# Side-chain replacements in a minibinder against an N-acetyltransferase

The target is an N-acetyltransferase from Streptosporangiales.

Target sequence: MELSVVDVPERSRYEVSADGTVIGFSAYHLIAEGVLALPHVEVESSFEGKGVASELMRRSLDQVRERGLKVVPICPFAQAFLERNPDYADLVHAG

Starting binder sequence: QRLIRFDNGIYIEQQHDKDYGDIEEQLREFLRRVREEFPDYDIIASEGLPTPKGNMVYAIARRKQ

Here is the predicted structure of the unmutated complex.
């Protein structure tokens, strides 16, 4: 199974696809200049337990970094991910 | 209904359990209640979307100056 993660600004989310089919997303909203809130992550139930949400978050945050943005992790999954992955801790908005 | 507070804002969501009714109406009524319950906040983003459990609506709001 090959995953891809793309930014879909018209739907305000990063979408993860498996073999060309969208199977999940991480919503985002700009709440201040250069700062995205991350309120909701979802993965289709048939793809749960396969590391899809973690890969979605990792690649979404890679794109956030490439664009010079910071995040506020509202979603519990995003909060836990950032707590467990210090390589991305610098992206959390200082407040 | 779930509420999360962060720095200068709040996130509020409502999950409509097994309810795939008119999502735009659900969002409109939700936002009206949010404005009533949190008059010191400005809503800066909101969305309604279908989920496996039913429609879900949420808002992000920031404290007024």
């Amino acid at each position: 199974m090959e995953l891809s993660v793309v930014d879909v600004p018209e739907r305000s989310r990063y979408e993860v696809s498996a073999d060309g089919t969208v199977i999940g997303f991480s919503a985002y909203h700009l709440i201040a200049e250069g700062v995205l809130a991350l309120p909701h992550v979802e993965v289709e139930s048939s793809f749960e337990g396969k590391g899809v949400a973690s890969e979605l978050m990792r690649r979404s945050l890679d794109q956030v970094r490439e664009r010079g943005l910071k995040v506020v992790p509202i979603c519990p999954f995003a909060q836990a991910f950032l707590e467990r992955n210090p390589d991305y801790a610098d992206l959390v908005h200082a407040g | 209904q779930r509420l999360i507070r962060f720095d200068n804002g709040i996130y509020i969501e409502q999950q409509h359990d097994k309810d795939y009714g008119d999502i735009e109406e659900q969002l409109r009524e939700f936002l009206r209640r949010v404005r009533e319950e949190f008059p010191d906040y400005d809503i800066i983003a909101s969305e309604g979307l279908p989920t496996p459990k039913g429609n879900m609506v949420y808002a992000i709001a920031r404290r007024k100056q």

All structures and effects on binding are computed predictions, presumably reasonable estimates but not measurements.

## 1. I44Q/E47A

In predicted binding, the I44Q/E47A mutant is severely impaired relative to the starting design, the initial reference. On the binder's third strand, Ile44 originally rests against target Ile31, while Glu47 only grazes target His29. The mutant cannot be placed reliably on the target. Making a hydrophobic contact polar is a plausible cause, although the two replacements are not separated here.

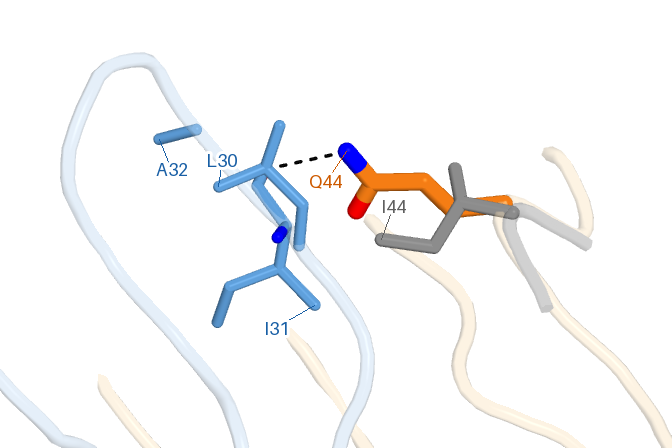
I44Q beside target Leu30, Ile31 and Ala32, with the old side chain in gray, the new one in orange and target residues in blue. These views use one predicted model apiece and draw its polar contacts as dashes; the text goes by what most predictions agree on, which may be fewer bonds.

## 2. I4Y/M56T/Y58K

Under I4Y/M56T/Y58K, the modelled affinity falls sharply. In the reference, binder Ile4 meets target Ile74, and binder Met56 meets target His40. Tyr58, on the binder's fourth strand, lies against target His29 and Pro39 and hydrogen-bonds to the histidine. With all three altered, no dependable binding mode emerges, and the blame cannot be apportioned.

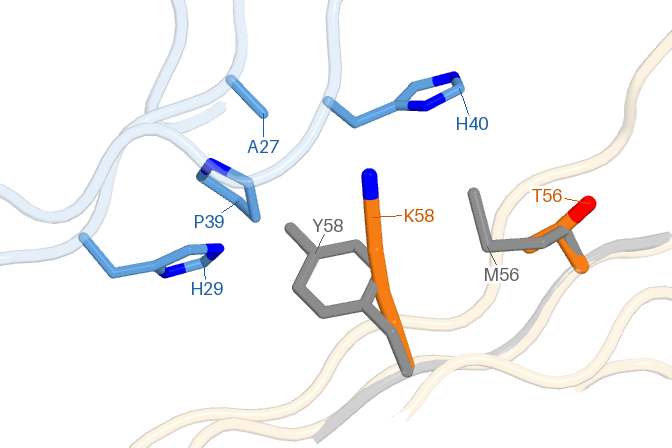
Y58K and M56T, overlaid on the reference pose, with target Ala27, His29, Pro39 and His40.

## 3. P52K

The computed outcome of P52K is no real change in binding. Pro52, in a binder loop, only brushes target Glu42. Lysine hydrogen-bonds to that residue through its own backbone, bonds to the backbone of target Val43 and forms a salt bridge with target Glu48. Desolvation and added loop flexibility may offset these interactions. The reference keeps proline.

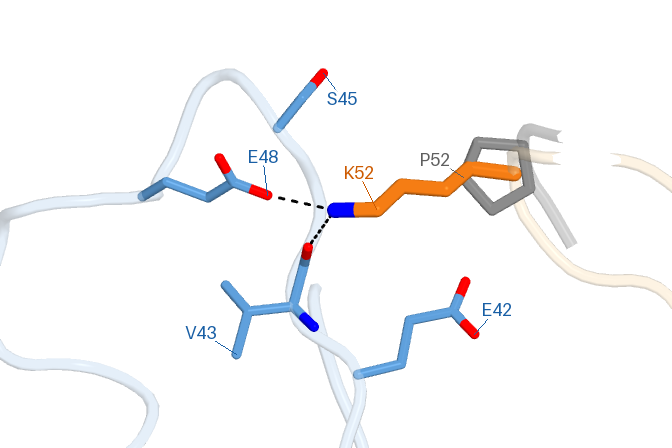
P52K with target Glu42, Val43, Ser45 and Glu48.

## 4. E47Q

With E47Q, the binder's predicted hold on the target is tighter. Glutamate at this third-strand position makes marginal contact with target His29, whereas glutamine hydrogen-bonds to the backbone of target Arg11. An amide can donate a hydrogen bond where a carboxylate cannot, which probably explains the gain. This mutant becomes the reference.

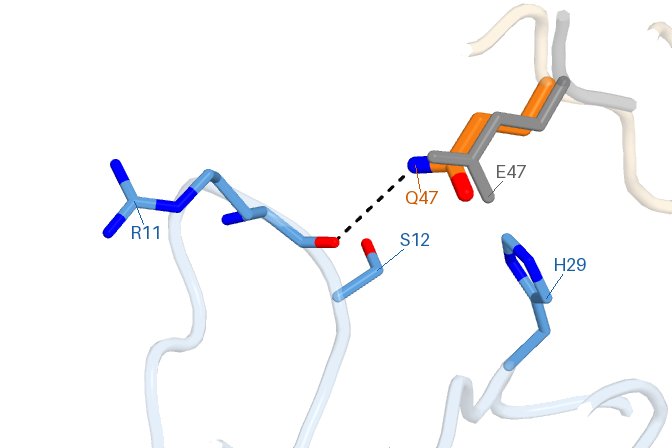
E47Q with target Arg11, Ser12 and His29.

## 5. F6M/Y11M/Y58Q

Binding of the F6M/Y11M/Y58Q mutant is predicted to be greatly impaired. Three binder rings cover the target in the reference: Phe6 on Val72 and Ile74, Tyr11 on Pro39 and Ile74, and Tyr58 on His29 and Pro39. Without them, the binder's placement becomes uncertain. Flexible side chains presumably cannot reproduce their combined broad, rigid surface.

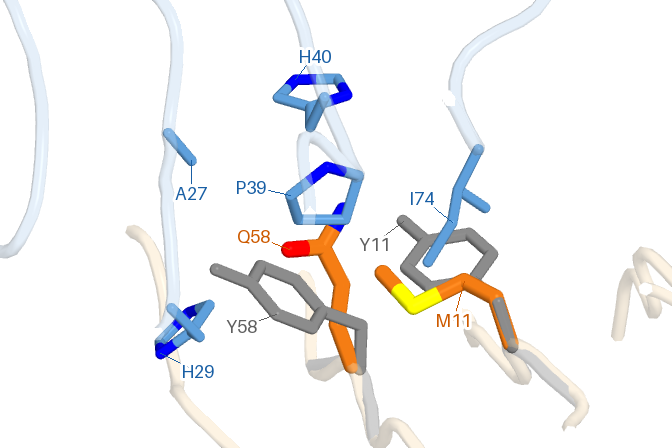
Y58Q and Y11M, overlaid on the reference pose, with target Ala27, His29, Pro39, His40 and Ile74.

## 6. Y58R

Under Y58R, the expected affinity drops steeply. Tyrosine offers both a hydrogen bond to target His29 and a ring against target His29 and Pro39, while the arginine mutant has no reliable docked position. Since arginine can also donate hydrogen bonds, the site appears to need the ring's shape, to disfavor a positive charge, or both.

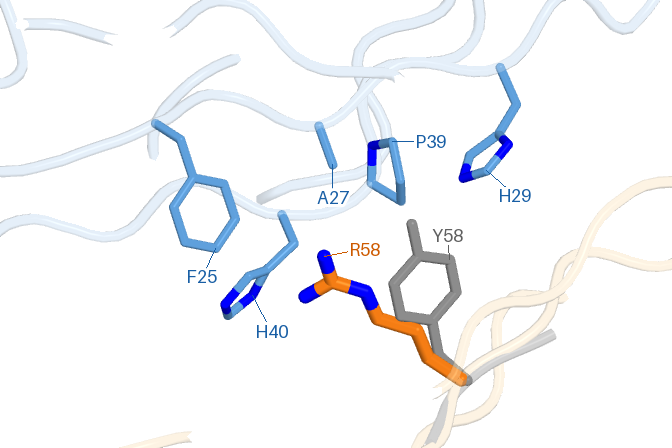
Y58R, overlaid on the reference pose, with target Phe25, Ala27, His29, Pro39 and His40.

## 7. I4N/E13R

The predicted outcome of I4N/E13R is a loss of binding. Ile4, on the binder's first strand, lies against target Ile74 and Pro76, and Glu13, on its second, just reaches target His40. Neither new residue keeps a persistent contact. Asparagine is probably a poor partner for that nonpolar patch, though the charge reversal may also contribute.

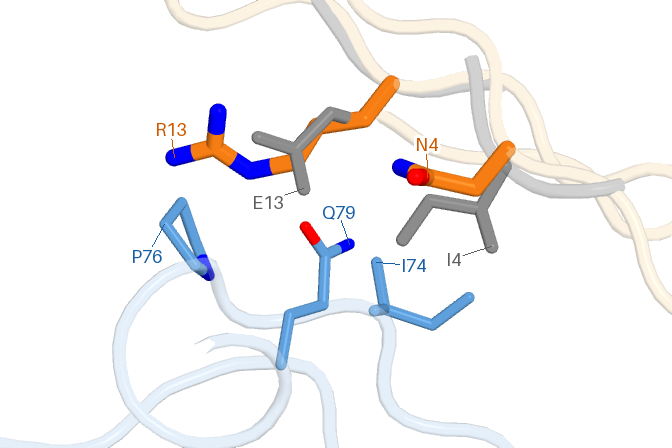
I4N and E13R, with the earlier binder overlaid on the new pose, near target Ile74, Pro76 and Gln79.

## 8. I44E

With I44E, the modelled hold on the target is far looser. Binder Ile44 normally sits against target Ile31, and glutamate leaves the complex without a well-defined arrangement. This single replacement suggests that the position tolerates negative charge poorly, since a carboxylate would have to shed water beside a hydrocarbon side chain.

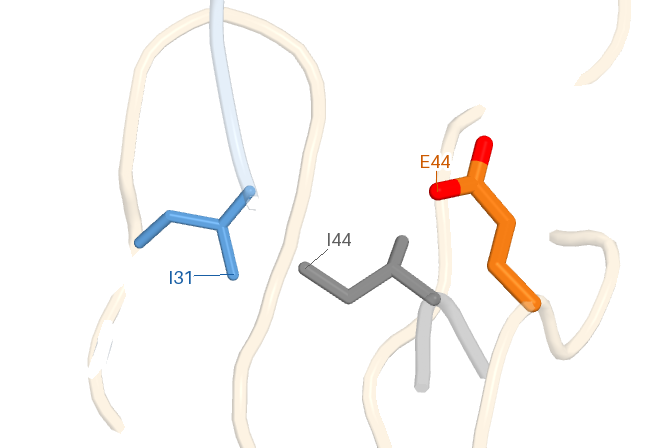
I44E beside target Ile31.

## 9. I4V/E29D

In computed binding, the I4V/E29D mutant is improved. Binder Val4 keeps isoleucine's contact with target Ile74 but gives up target Pro76. Position 29, in the binder's helix, has no lasting target contact before or after. Elsewhere, binder Asp7 comes to rest on target Gly95. These small changes do not clearly explain the gain. Both replacements are carried forward.

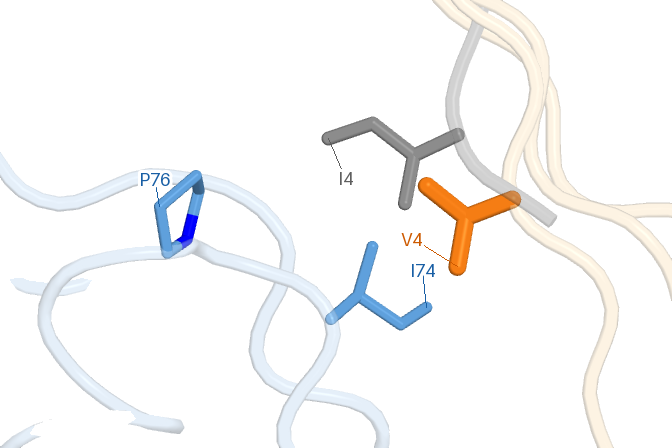
I4V with target Ile74 and Pro76.

## 10. I44L/Y58T/R62M

Under I44L/Y58T/R62M, predicted affinity moves far downward. In the reference, binder Ile44 touches target Ile31, binder Arg62 hydrogen-bonds to that residue's backbone, and binder Tyr58 engages target His29 and Pro39. The mutant yields no trustworthy complex. Threonine is probably too short to put its hydroxyl where tyrosine does, but the other replacements may share responsibility.

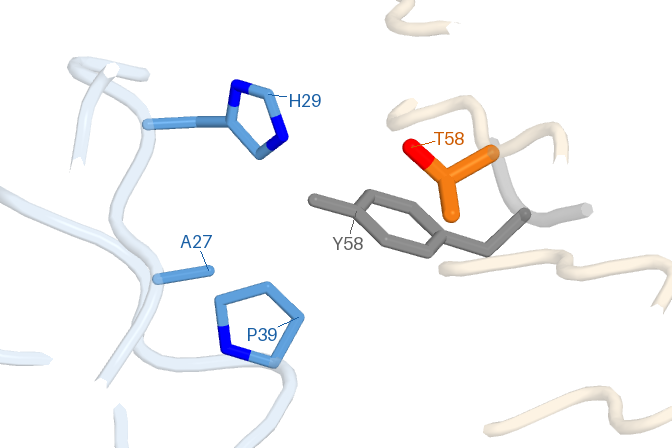
Y58T with target Ala27, His29 and Pro39.

## 11. R2A/A45G/R62A

The modelled outcome of R2A/A45G/R62A is a large loss of binding. The alanines remove binder Arg2's light contact with target Ile74 and Pro76 and binder Arg62's hydrogen bond to the target Ile31 backbone. At binder position 45, glycine lacks alanine's methyl group and scarcely reaches target His29. The binder shifts on the target, perhaps because several supports weaken together.

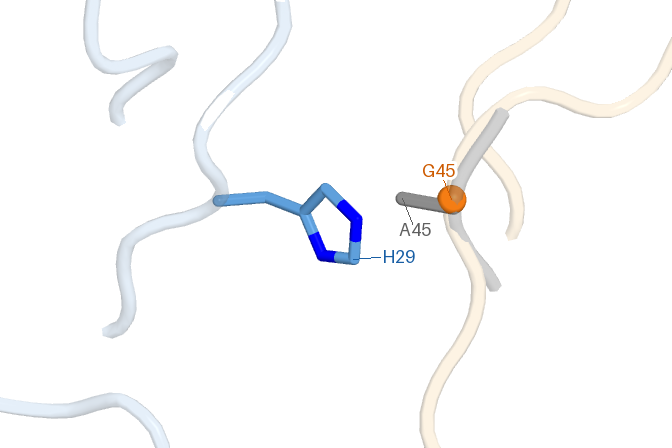
A45G beside target His29.

## 12. G9Y/D17A

With G9Y/D17A, the binder's hold is expected to tighten. Gly9, on the binder's second strand, makes no sustained contact, but tyrosine lies against target Ile31 and hydrogen-bonds to its backbone. Binder Arg62 loses its own bond to that backbone, while binder Asp7 gains one to target His93. Binder loop position 17 stays out of contact, so Tyr9 is the likelier contributor, although it is not tested alone. Both replacements enter the reference.

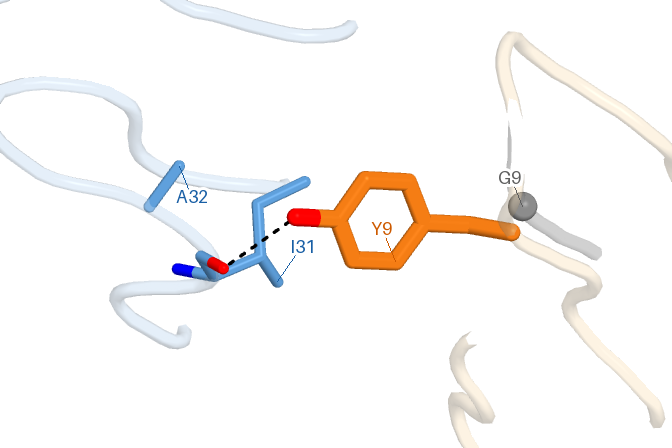
G9Y with target Ile31 and Ala32.

## 13. Y11L/Y58K/I60V

Predicted binding of the Y11L/Y58K/I60V mutant is severely impaired. Binder Tyr11, Tyr58 and Ile60 together cover target His29, Ile31, Pro39 and Ile74, and no convincing pose survives their replacement. Removing two rings and shortening the isoleucine probably hollows out the center of the interface, where lysine also introduces a charge.

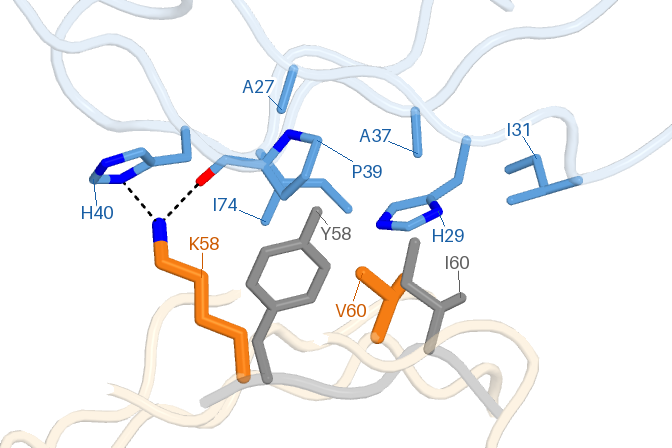
Y58K and I60V with target residues including His29, Ile31, Pro39 and Ile74.

## 14. S46N/I60V

Under S46N/I60V, the computed affinity declines sharply. Binder Ser46 only skims target His29, whereas binder Ile60 fits against both His29 and Ile31 of the target. The mutant's position is unresolved despite the modest chemical changes. Valine may leave a gap, or asparagine may disturb the third strand; the pair does not distinguish these possibilities.

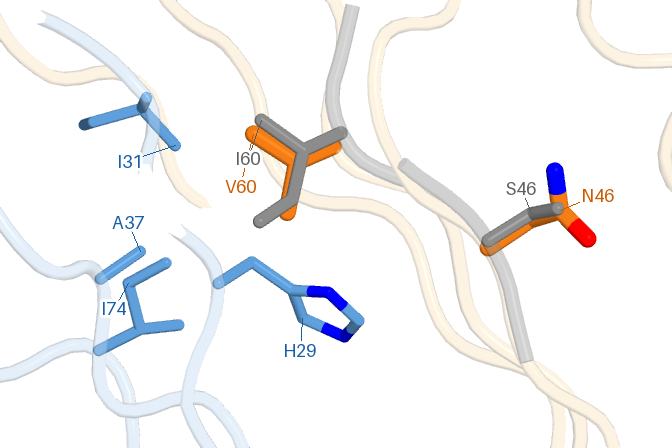
I60V and S46N with target His29, Ile31, Ala37 and Ile74.

## 15. L49I/T51I

The expected outcome of L49I/T51I is essentially unchanged binding. Binder Ile49 retains leucine's contact with target Phe25 and adds target His40. Binder Thr51 lightly touches target His40 and Glu42, while isoleucine there grazes only Glu42. Binder Arg2 also gains a hydrogen bond to the target Ile74 backbone. The added contacts bring no evident benefit, and neither replacement is kept from this mutant.

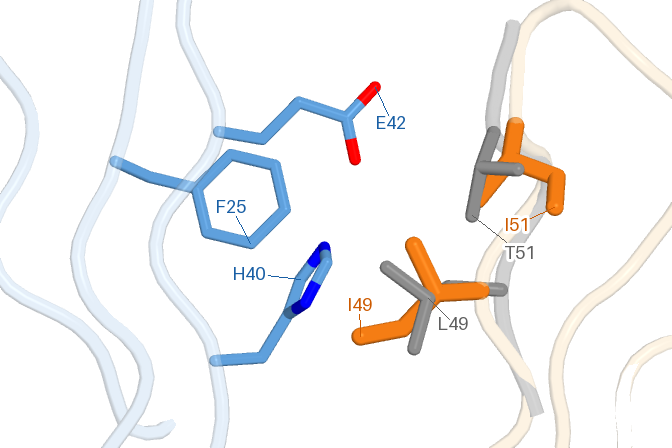
L49I and T51I with target Phe25, His40 and Glu42.

## 16. Y9A/A45G

With Y9A/A45G, the predicted hold is much looser. Binder Ala9 loses tyrosine's packing and hydrogen bond at target Ile31, and binder Gly45 retains only a trace of the contact with target His29. Binder Arg2 also leaves target Pro76. Binder Arg62 regains its bond to the Ile31 backbone, but this apparently cannot make up for the lost packing.

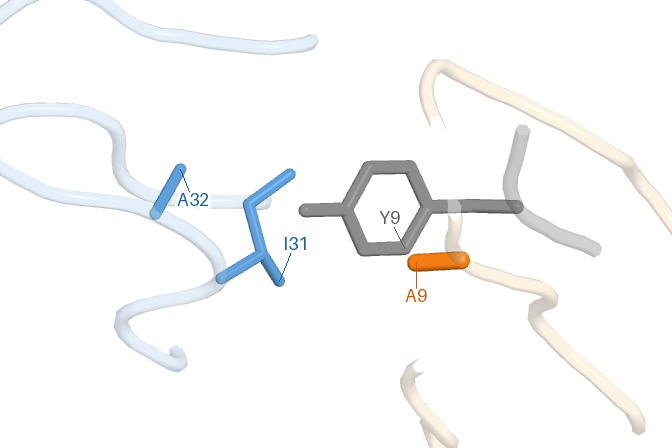
Y9A with target Ile31 and Ala32.

## 17. P50V/T51I/M56L

In modelled binding, the P50V/T51I/M56L mutant is improved. Binder Val50 gives up proline's faint contact with target Glu42, while binder Ile51 packs against that residue more fully than threonine does. Binder Leu56 preserves methionine's contact with target His40, which binder Leu49 now also reaches, and binder Arg2 loses target Pro76.

Because T51I brings no gain alongside L49I, any benefit from it probably depends on its neighbors. Removing proline may let the strand and loop settle closer to the target. All three replacements are carried forward.

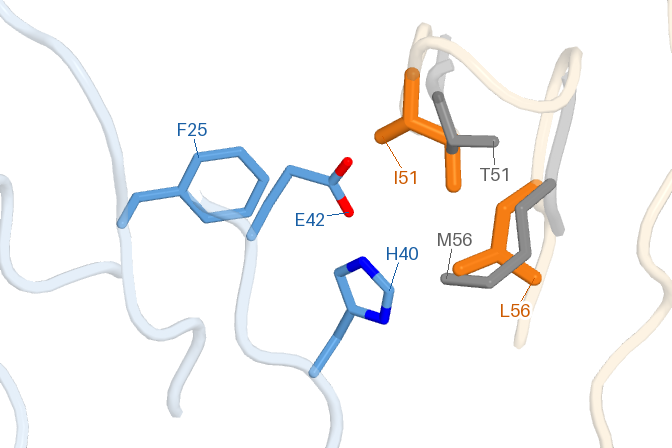
T51I and M56L with target Phe25, His40 and Glu42.

## 18. Y11E/I51M/I60V

Under Y11E/I51M/I60V, the predicted affinity falls a long way. Binder Glu11 still meets target Pro39 and Ile74, and binder Met51 still meets target Glu42. However, the pose changes, moving binder position 60 from target His29 and Ile31 to Pro39 and Ile74.

Binder Val4 gains contacts with target Ile74 and Pro76, and the backbone of binder Arg5 bonds to target Gln79. In exchange, target Ile31 loses the packing of binder Phe6 and the hydrogen bond from binder Tyr9, and binder Leu49 leaves target His40. A carboxylate on a nonpolar patch and a smaller residue at position 60 plausibly drive the displacement.

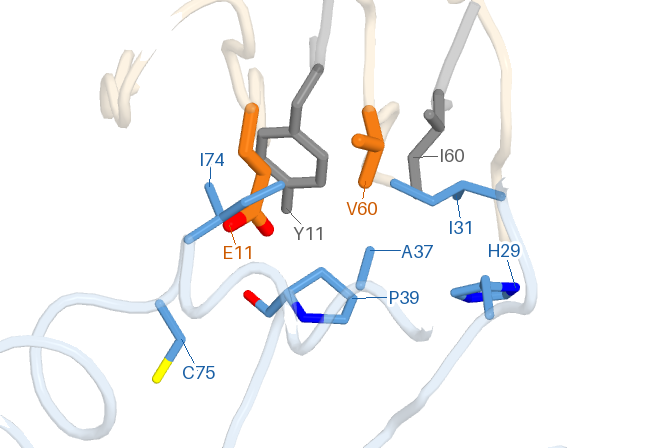
I60V and Y11E with target His29, Ile31, Ala37, Pro39, Ile74 and Cys75.

## 19. I44V

The computed outcome of I44V is no appreciable change in binding. Valine, one carbon smaller, reduces the packing on target Ile31 to a glancing contact. Taken with I44E, this suggests that nonpolar character matters more here than the extent of contact. The reference keeps isoleucine.

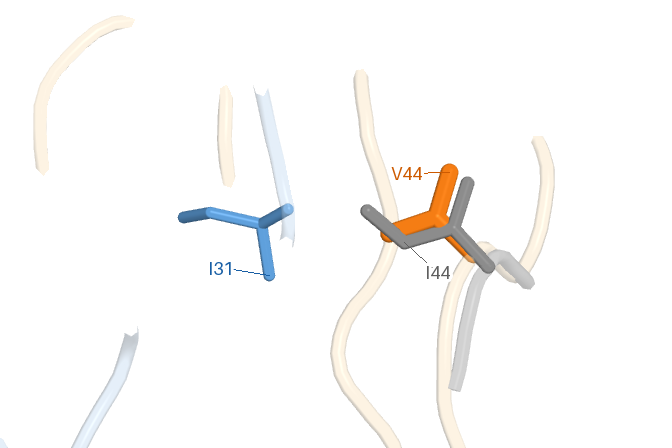
I44V beside target Ile31.

## Final design and target preferences

The best design is mutant 17, which carries I4V/G9Y/D17A/E29D/E47Q/P50V/T51I/M56L relative to the start. It is predicted to bind far better than the starting design, with a confidently modelled interface.

Final binder sequence: QRLVRFDNYIYIEQQHAKDYGDIEEQLRDFLRRVREEFPDYDIIASQGLVIPKGNLVYAIARRKQ

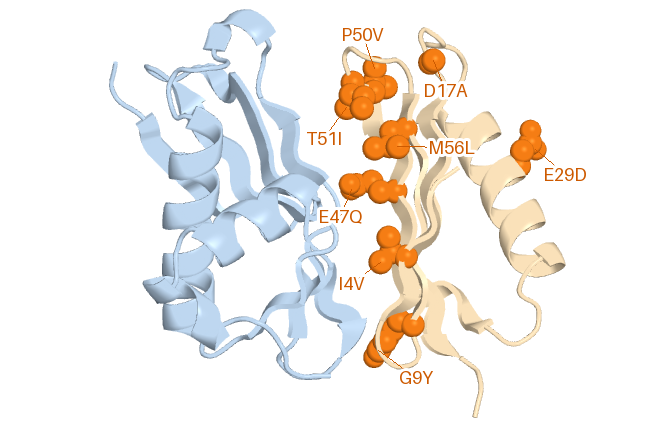
The final complex, with the target in pale blue, the binder in pale orange and side chains that differ from the start as orange spheres.

The predictions favor a binder sheet that presents aromatic and aliphatic side chains to target His29, Ile31, Pro39 and Ile74. Binder Tyr58 supplies both a ring and a hydrogen bond, and every mutant lacking it fares far worse. Binder position 44 suits a branched nonpolar residue, either isoleucine or valine. Rings at binder positions 6, 9 and 11, alanine at 45 and isoleucine at 60 also appear preferred, although that evidence comes from combined replacements.

Around this center, the predictions favor a neutral amide over a carboxylate at binder position 47 and an aliphatic residue at position 4. Aliphatic side chains at binder positions 49, 51 and 56 suit the surface formed by target Phe25, His40 and Glu42. The predictions disfavor the charged residues tried at positions 44 and 58, along with combinations that strip rings or methyl groups from the center. Extra peripheral contacts, even a salt bridge, do not necessarily raise predicted affinity, so preserving the central packing comes first.